Designing a minibinder against ribosomal protein eS24

Our target was the small ribosomal subunit protein eS24 from Candidatus Jordarchaeia archaeon.

Target sequence: MEISIISRKENPLLEREEITFIVDHNSQGTPSIEEVRNKLAAILAADIQKLYIKNIKSEYGMTRSKGTARLYKTVERAKQVEQKHTIMRNLGEKVVKEKKKEGPAKPAKPAKPKTK

Starting binder sequence: GHHYSEEEYDKIDDIRNYLLQMMEYYKMKLREIAKKYGKNSSIYKYYYRLYMIPYNINRRILKMLDQ

Here is the predicted structure of the unmutated complex.
């Protein structure tokens, strides 16, 4: 299996890179998330705990698949931002048990509540 | 019960990521505004309402996924 990077685009608001790639796989079928994630992390020289495969979609008539991935600046940011379904696919269900907030903490409310 | 295909999860992920980016943008603005004008300012209240729109939509999506 060979992986080629199509693009790497920074997303500063979510503190991550958006990565698009191609997987060349023979008649072995579409490779697993785990296999691709390991190889992609090596190619990017990146910490695998910061790397999440979003999807891998096979291209018909060829032994190729196109995928997208996210490479976060920190593990903490990944846990705050990345979708639970994606985390489960990349790390497994046991990791999801940890309490997580959706994105950073909520901003403070303006002015104290009053009767409408 | 209700379940989602991988393609449906991909579409939901795209929507949620857009909402999260909106929330991050407004949160950044709120921090700047709090520093300059205070949390009781009219401009802070305006941006807080803007933040709450994607926040509430995302919360509804998360509830839908937990069914």
């Amino acid at each position: 299996m060979e992986i080629s990077i199509i693009s790497r685009k920074e997303n500063p608001l979510l503190e991550r890179e958006e990565i698009t790639f191609i997987v060349d796989h023979n008649s072995q079928g579409t490779p697993s998330i785990e296999e691709v994630r390991n190889k992609l992390a090596a190619i990017l020289a990146a910490d695998i705990q910061k790397l999440y495969i979003k999807n891998i979609k096979s291209e018909y008539g060829m032994t190729r698949s196109k995928g997208t991935a996210r490479l976060y600046k920190t593990v903490e940011r990944a846990k705050q931002v990345e979708q639970k379904h994606t985390i489960m696919r990349n790390l497994g269900e046991k990791v999801v048990k940890e309490k997580k907030k959706e994105g950073p903490a909520k901003p403070a409310k303006p002015a104290k509540p009053k009767t409408k | 019960g209700h379940h989602y295909s991988e393609e449906e999860y991909d579409k939901i992920d795209d929507i949620r990521n857009y909402l999260l980016q909106m929330m991050e943008y407004y949160k950044m603005k709120l921090r700047e505004i709090a520093k300059k004008y205070g949390k009781n300012s009219s401009i802070y209240k305006y941006y807080y309402r803007l933040y709450m729109i994607p926040y509430n939509i995302n919360r509804r999506i998360l509830k839908m996924l937990d069914q």

Every structure and outcome here was predicted by computation, and none has been tested experimentally.

1. We began with phenylalanine in place of Tyr9, on the binder's first helix, and methionine in place of Leu62, on its second. Computed binding went down. Both rings at position 9 lay against target His85, and neither side chain at 62 held a lasting contact, so the contacts did not explain the loss. The starting design remained the running best.

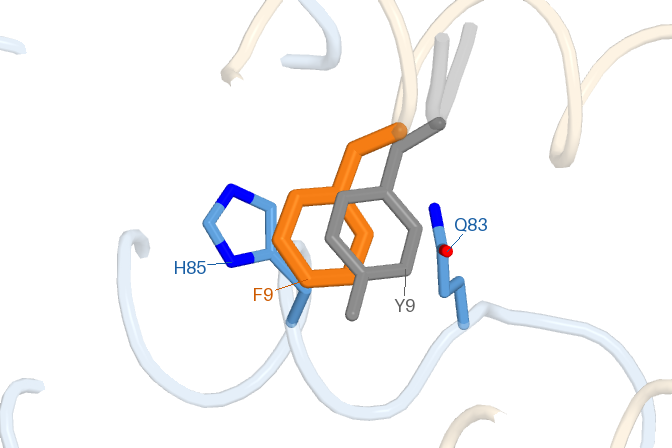
Phenylalanine in place of Tyr9 near target Gln83 and His85, with the old side chain gray, the new one orange and target residues blue. Only one of the repeated predictions is pictured each time, with dashes for its possible hydrogen bonds; some don't hold up in repeat predictions, and the text doesn't count them.

2. Next came leucine in place of Glu6, early in the first helix, and arginine in place of Met52, in the second. The pair was predicted to weaken binding and was dropped. Glu6 had made a hydrogen bond to target His85 and a salt bridge to target Arg89. Leucine still touched that arginine but could make neither polar interaction, which may have been the cost. Binder Arg52 found no steady partner.

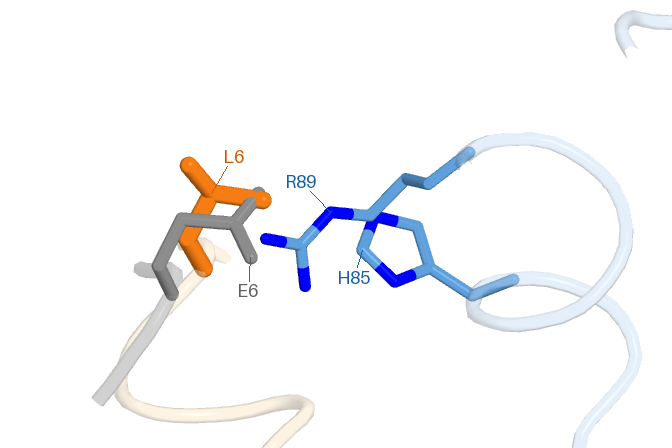
Leucine in place of Glu6, beside target His85 and Arg89.

3. With alanine in place of Asp10 and aspartate in place of Asn17, both on the first helix, the modelled interface deteriorated. Alanine gave up a salt bridge to target Lys57 and packing against Asn55. Binder Asp17 paired with target Arg16 and Arg70, but also sat near the target's negative Glu18. Either the lost contacts or that repulsion could have outweighed the new bridges.

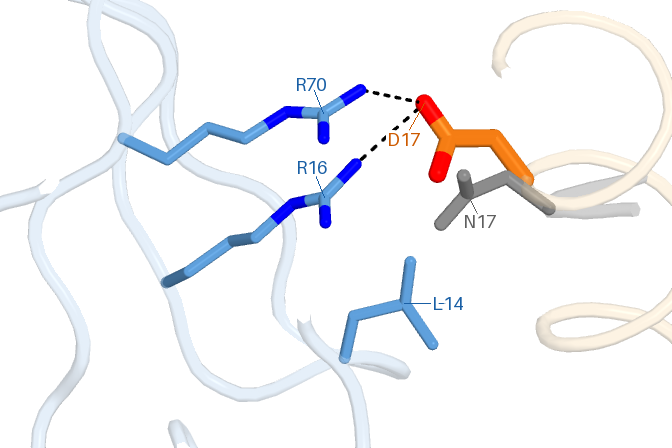
Aspartate in place of Asn17, with target Leu14, Arg16 and Arg70.

4. On the second helix, arginine in place of Tyr44 and tryptophan in place of Tyr51 were predicted to improve binding. Arginine kept the hydrogen bond to the backbone of target Ala108 but lost contact with Pro110. The larger ring at 51 reached target Lys106 as well as Pro107, and binder Tyr55 gained a hydrogen bond to that lysine. Broader packing plausibly helped, though neither substitution was tested alone. Both went into the new running best.

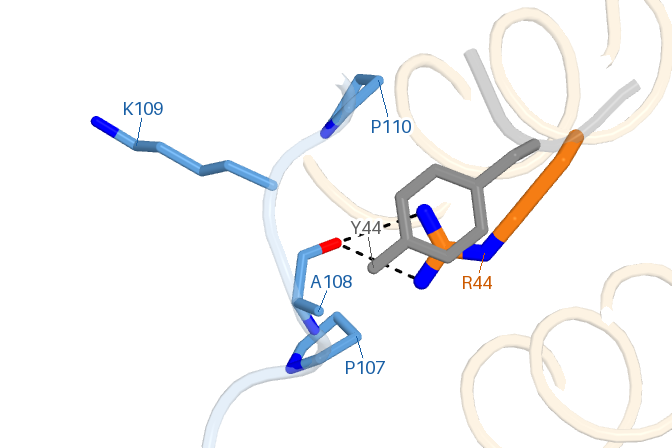
Arginine in place of Tyr44, along target Pro107 to Pro110.

5. Threonine in place of Asn17 came with tyrosine in place of Arg44, a return to the original residue. Computed binding went up. Asparagine had hydrogen-bonded to target Arg16, whereas threonine engaged Arg70 too, and the restored tyrosine lay against target Ala108 and Pro110. Either could have contributed. This became the running best, differing from the start by Thr17 and Trp51.

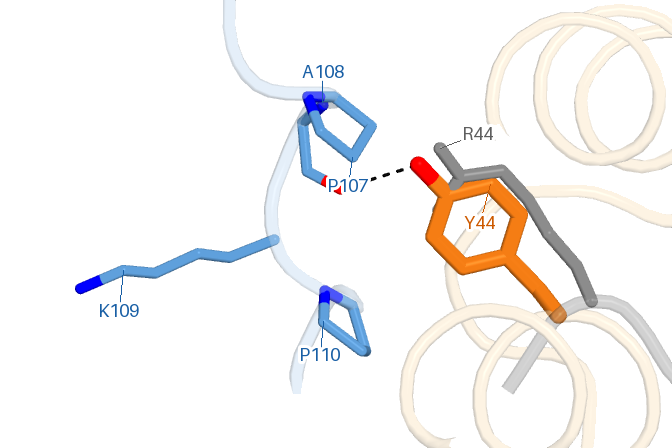
Tyrosine in place of Arg44, along target Pro107 to Pro110.

6. Valine in place of Tyr48 and glutamate in place of Leu65, both on the second helix, brought a large predicted loss. The tyrosine had spanned target Pro107 through Pro110, and valine held none of that loop. The binder shifted, and a new hydrogen bond from its Glu65 to target Gln83 did not compensate. Aromatic rings stack well on prolines, so removing this one was a likely cause.

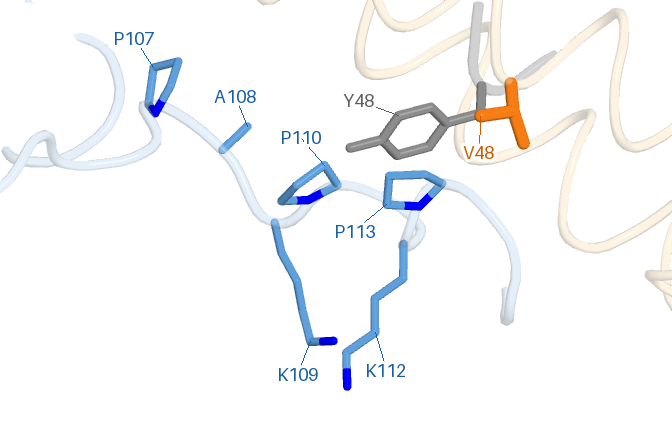
Valine in place of Tyr48, with target Pro107 to Pro110, Lys112 and Pro113.

7. Back on the first helix, tyrosine in place of Ile12 and phenylalanine in place of Asp13 were predicted to impair binding severely. Asp13 had formed salt bridges with target Lys54 and Arg70, despite the like charge of Glu82 nearby. Phenylalanine rested on target Gln83 and His85 instead, while binder Tyr12 made no lasting contact. Nonpolar packing was probably a poor exchange at such a charged site.

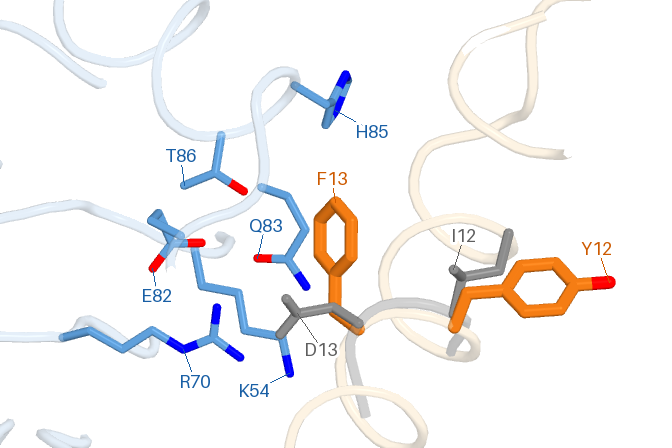
Phenylalanine in place of Asp13 and tyrosine in place of Ile12, near target Lys54, Arg70, Gln83 and His85.

8. This design put proline in place of Glu6 and tryptophan in place of Leu20, midway along the first helix. The modelled interface deteriorated. Tryptophan kept leucine's contacts with target Leu14 and Pro104 and added Gln80, Val81 and Gly103. Proline, however, let go of target His85 and Arg89. As in design 2, losing the glutamate may have been costly, leaving tryptophan's own effect unknown.

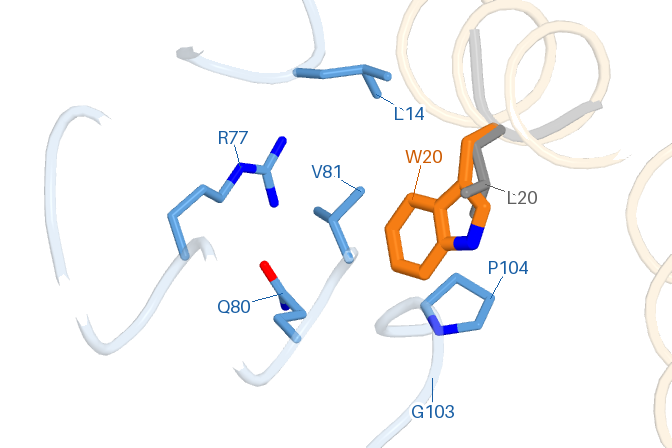
Tryptophan in place of Leu20, among target Leu14, Gln80, Val81, Gly103 and Pro104.

9. With proline in place of Glu24, on the first helix, and again valine in place of Tyr48, computed binding went down sharply. Proline still touched target Leu13 but lost the salt bridge to Arg77, valine again failed to hold the target loop, and the binder moved. Proline also lacks the backbone hydrogen that a helix uses, so it may have added strain.

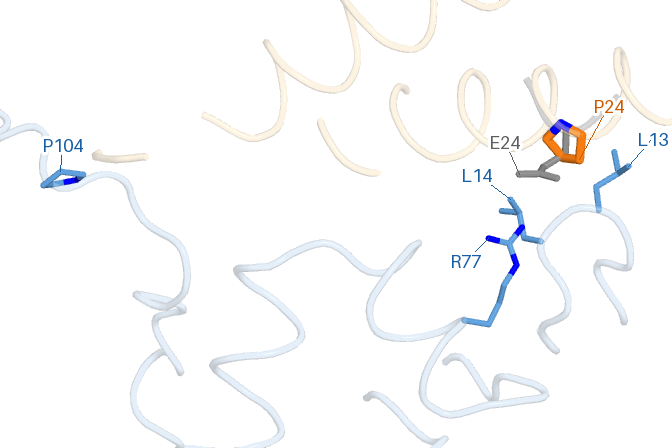
Proline in place of Glu24, near target Leu13, Leu14, Arg77 and Pro104.

10. Lysine in place of Leu20, together with serine in place of Asp66 in the binder's tail, was predicted to weaken binding greatly. Lysine left target Leu14 and Pro104 for Val81, hydrogen-bonding to its backbone. The binder repositioned, and its Thr17 lost the bond to target Arg70. Since Asp66 had only grazed target Lys84, putting a charge on the nonpolar patch seemed the likelier cause.

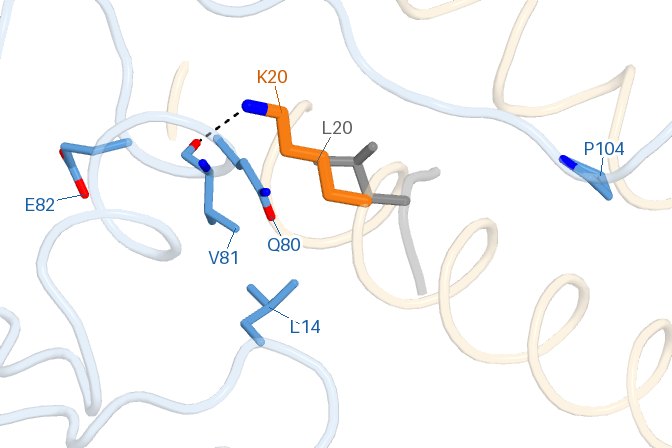
Lysine in place of Leu20, with target Leu14, Val81 and Pro104.

11. Then came asparagine in place of Asp13 and arginine in place of Thr17, a helical turn apart. The predicted loss was large. The binder could no longer be placed reliably, so there were no new contacts to interpret. Both old residues had engaged target Arg70, with Lys54 and Arg16 alongside, and removing a negative charge while adding a positive one may have repelled that basic patch.

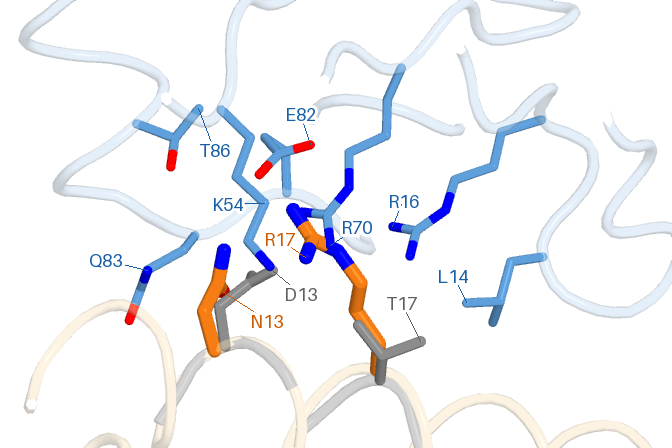
Asparagine in place of Asp13 and arginine in place of Thr17, laid onto the earlier pose near target Arg16, Lys54 and Arg70.

12. Asparagine in place of Asp13, paired with threonine in place of Gln21 on the same helix, was predicted to strengthen binding. Asparagine traded salt bridges for hydrogen bonds to target Arg70, Glu82 and Thr86, and its backbone bonded to Gln83. An amide can both donate and accept, which presumably turned the repelling glutamate into a partner. Position 21 exchanged contact with target Leu14 for packing on Leu13 and a hydrogen bond to Asn11. The binder settled differently, with its Asp10 now bridging to target Lys54. Both substitutions entered the running best, and the contrast with design 11 cast suspicion on binder Arg17.

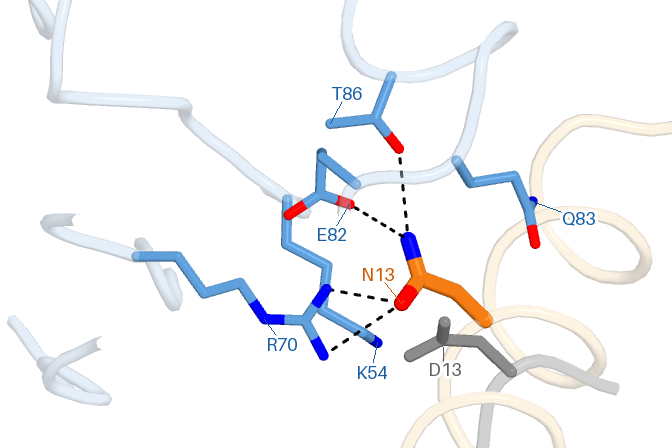
Asparagine in place of Asp13, among target Lys54, Arg70, Glu82, Gln83 and Thr86.

13. With phenylalanine in place of both Tyr9 and Leu20, the modelled interface deteriorated badly. The old residues had rested on target His85 and Leu14 respectively, but this design gave no dependable arrangement, so contacts could not explain the result. Phenylalanine at 9 had also accompanied a loss in design 1, hinting that the hydroxyl mattered.

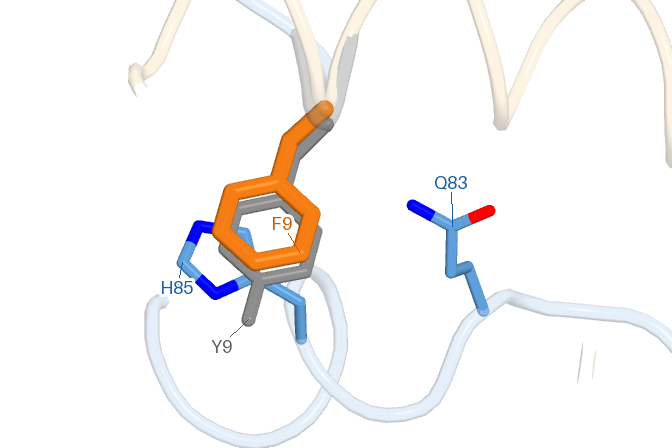
Phenylalanine in place of Tyr9, laid onto the earlier pose beside target Gln83 and His85.

14. Arginine in place of both Lys27, on the first helix, and Tyr48, on the second, left computed binding about unchanged. As the binder shifted, position 27 stayed on target Pro104 and bonded to the backbone of Ala105 instead of Glu102. Binder Arg48 lost the ring's packing and approached the positive target Lys106, but hydrogen-bonded to the backbone of Pro107. These changes may have balanced out, and design 12 remained the running best.

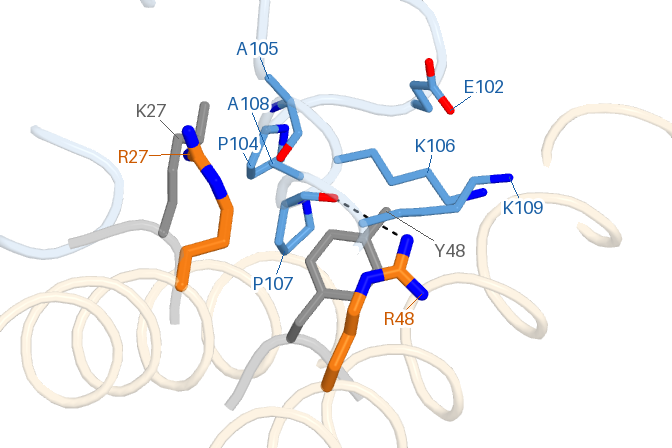
Arginine in place of Tyr48 and Lys27, along target Glu102 and Pro104 to Lys109.

15. Glutamine in place of Ile12 and arginine in place of Lys39, in the loop between the binder's helices, were predicted to impair binding greatly. Isoleucine had only brushed target Gln83, and lysine had leaned on target Ala105. No trustworthy placement emerged for the new design, and those modest contacts offered little explanation.

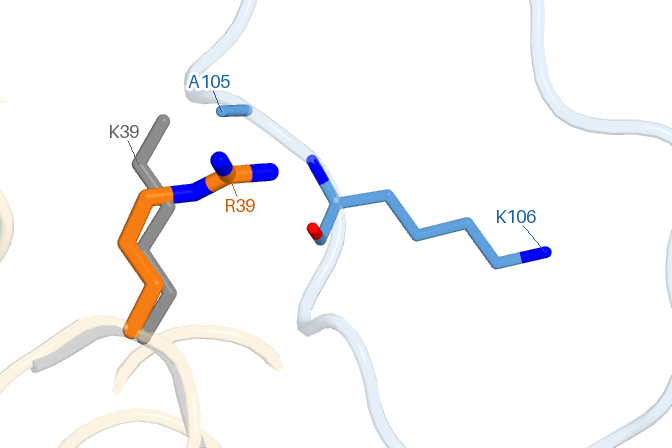
Arginine in place of Lys39, laid onto the earlier pose near target Ala105 and Lys106.

16. Valine went in place of both Tyr9 and Leu30, toward opposite ends of the first helix, and computed binding fell steeply. Tyr9 had lain against target His85 and bonded through its backbone to Gln83, whereas valine merely skimmed them. Position 30 lost target Pro104, and as the binder moved, its Glu6 lost the bond to target His85. The shorter side chains probably lacked reach, and valine also suits helices poorly.

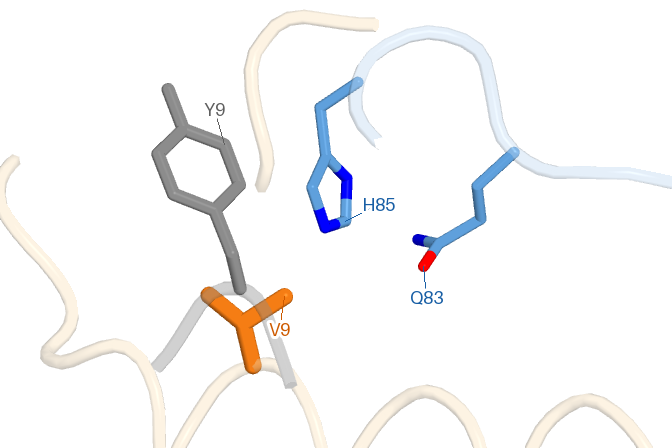
Valine in place of Tyr9, beside target Gln83 and His85.

The best overall was design 12, carrying Asn13, Thr17, Thr21 and Trp51. Its interface was modelled with confidence, and its predicted gain over the start was large.

Final binder sequence: GHHYSEEEYDKINDIRTYLLTMMEYYKMKLREIAKKYGKNSSIYKYYYRLWMIPYNINRRILKMLDQ

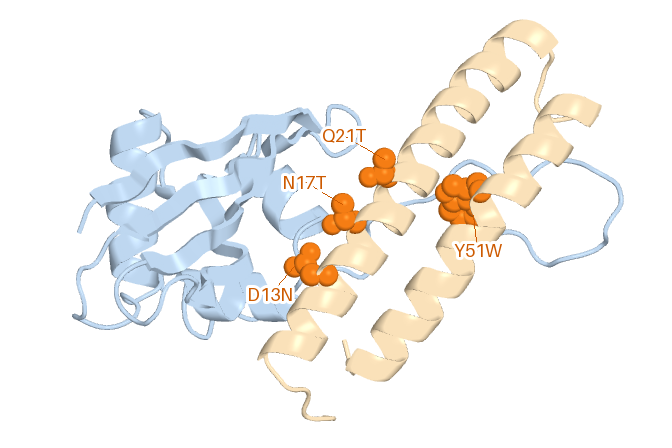
The final complex, with the target pale blue, the binder pale orange and side chains that differ from the start as orange spheres.

So what did this target want? Substitutions came in pairs, so each preference is an inference. Along the binder's first helix, the predictions favored acids facing the target's positive residues: Glu6 for target Arg89, Asp10 for target Lys54 and Lys57, Asp14 for target Lys54, and Glu24 for target Arg77. Where the target mixed positive and negative charges, around Arg70, they favored compact, neutral hydrogen-bonding residues, the binder's Asn13 and Thr17. They also favored tyrosine at 9 against target His85, leucine at 20 against target Leu14, and threonine at 21 beside target Asn11.

For the target's proline-rich loop, around Pro104 and Pro107, the predictions favored the broad rings of binder Tyr44, Tyr48 and Trp51, supported by Lys27 and Leu30. Arginine was tolerated at 48, at least alongside arginine at 27.

The predictions argued against removing the binder's acids at 6, 10 and 24, shrinking 9, 30 or 48 to valine, putting phenylalanine at 9 or 13, or placing a charge at 17 or 20. They also counselled care with Ile12 and Lys39, where even lightly engaged residues could not be replaced together without a large predicted loss.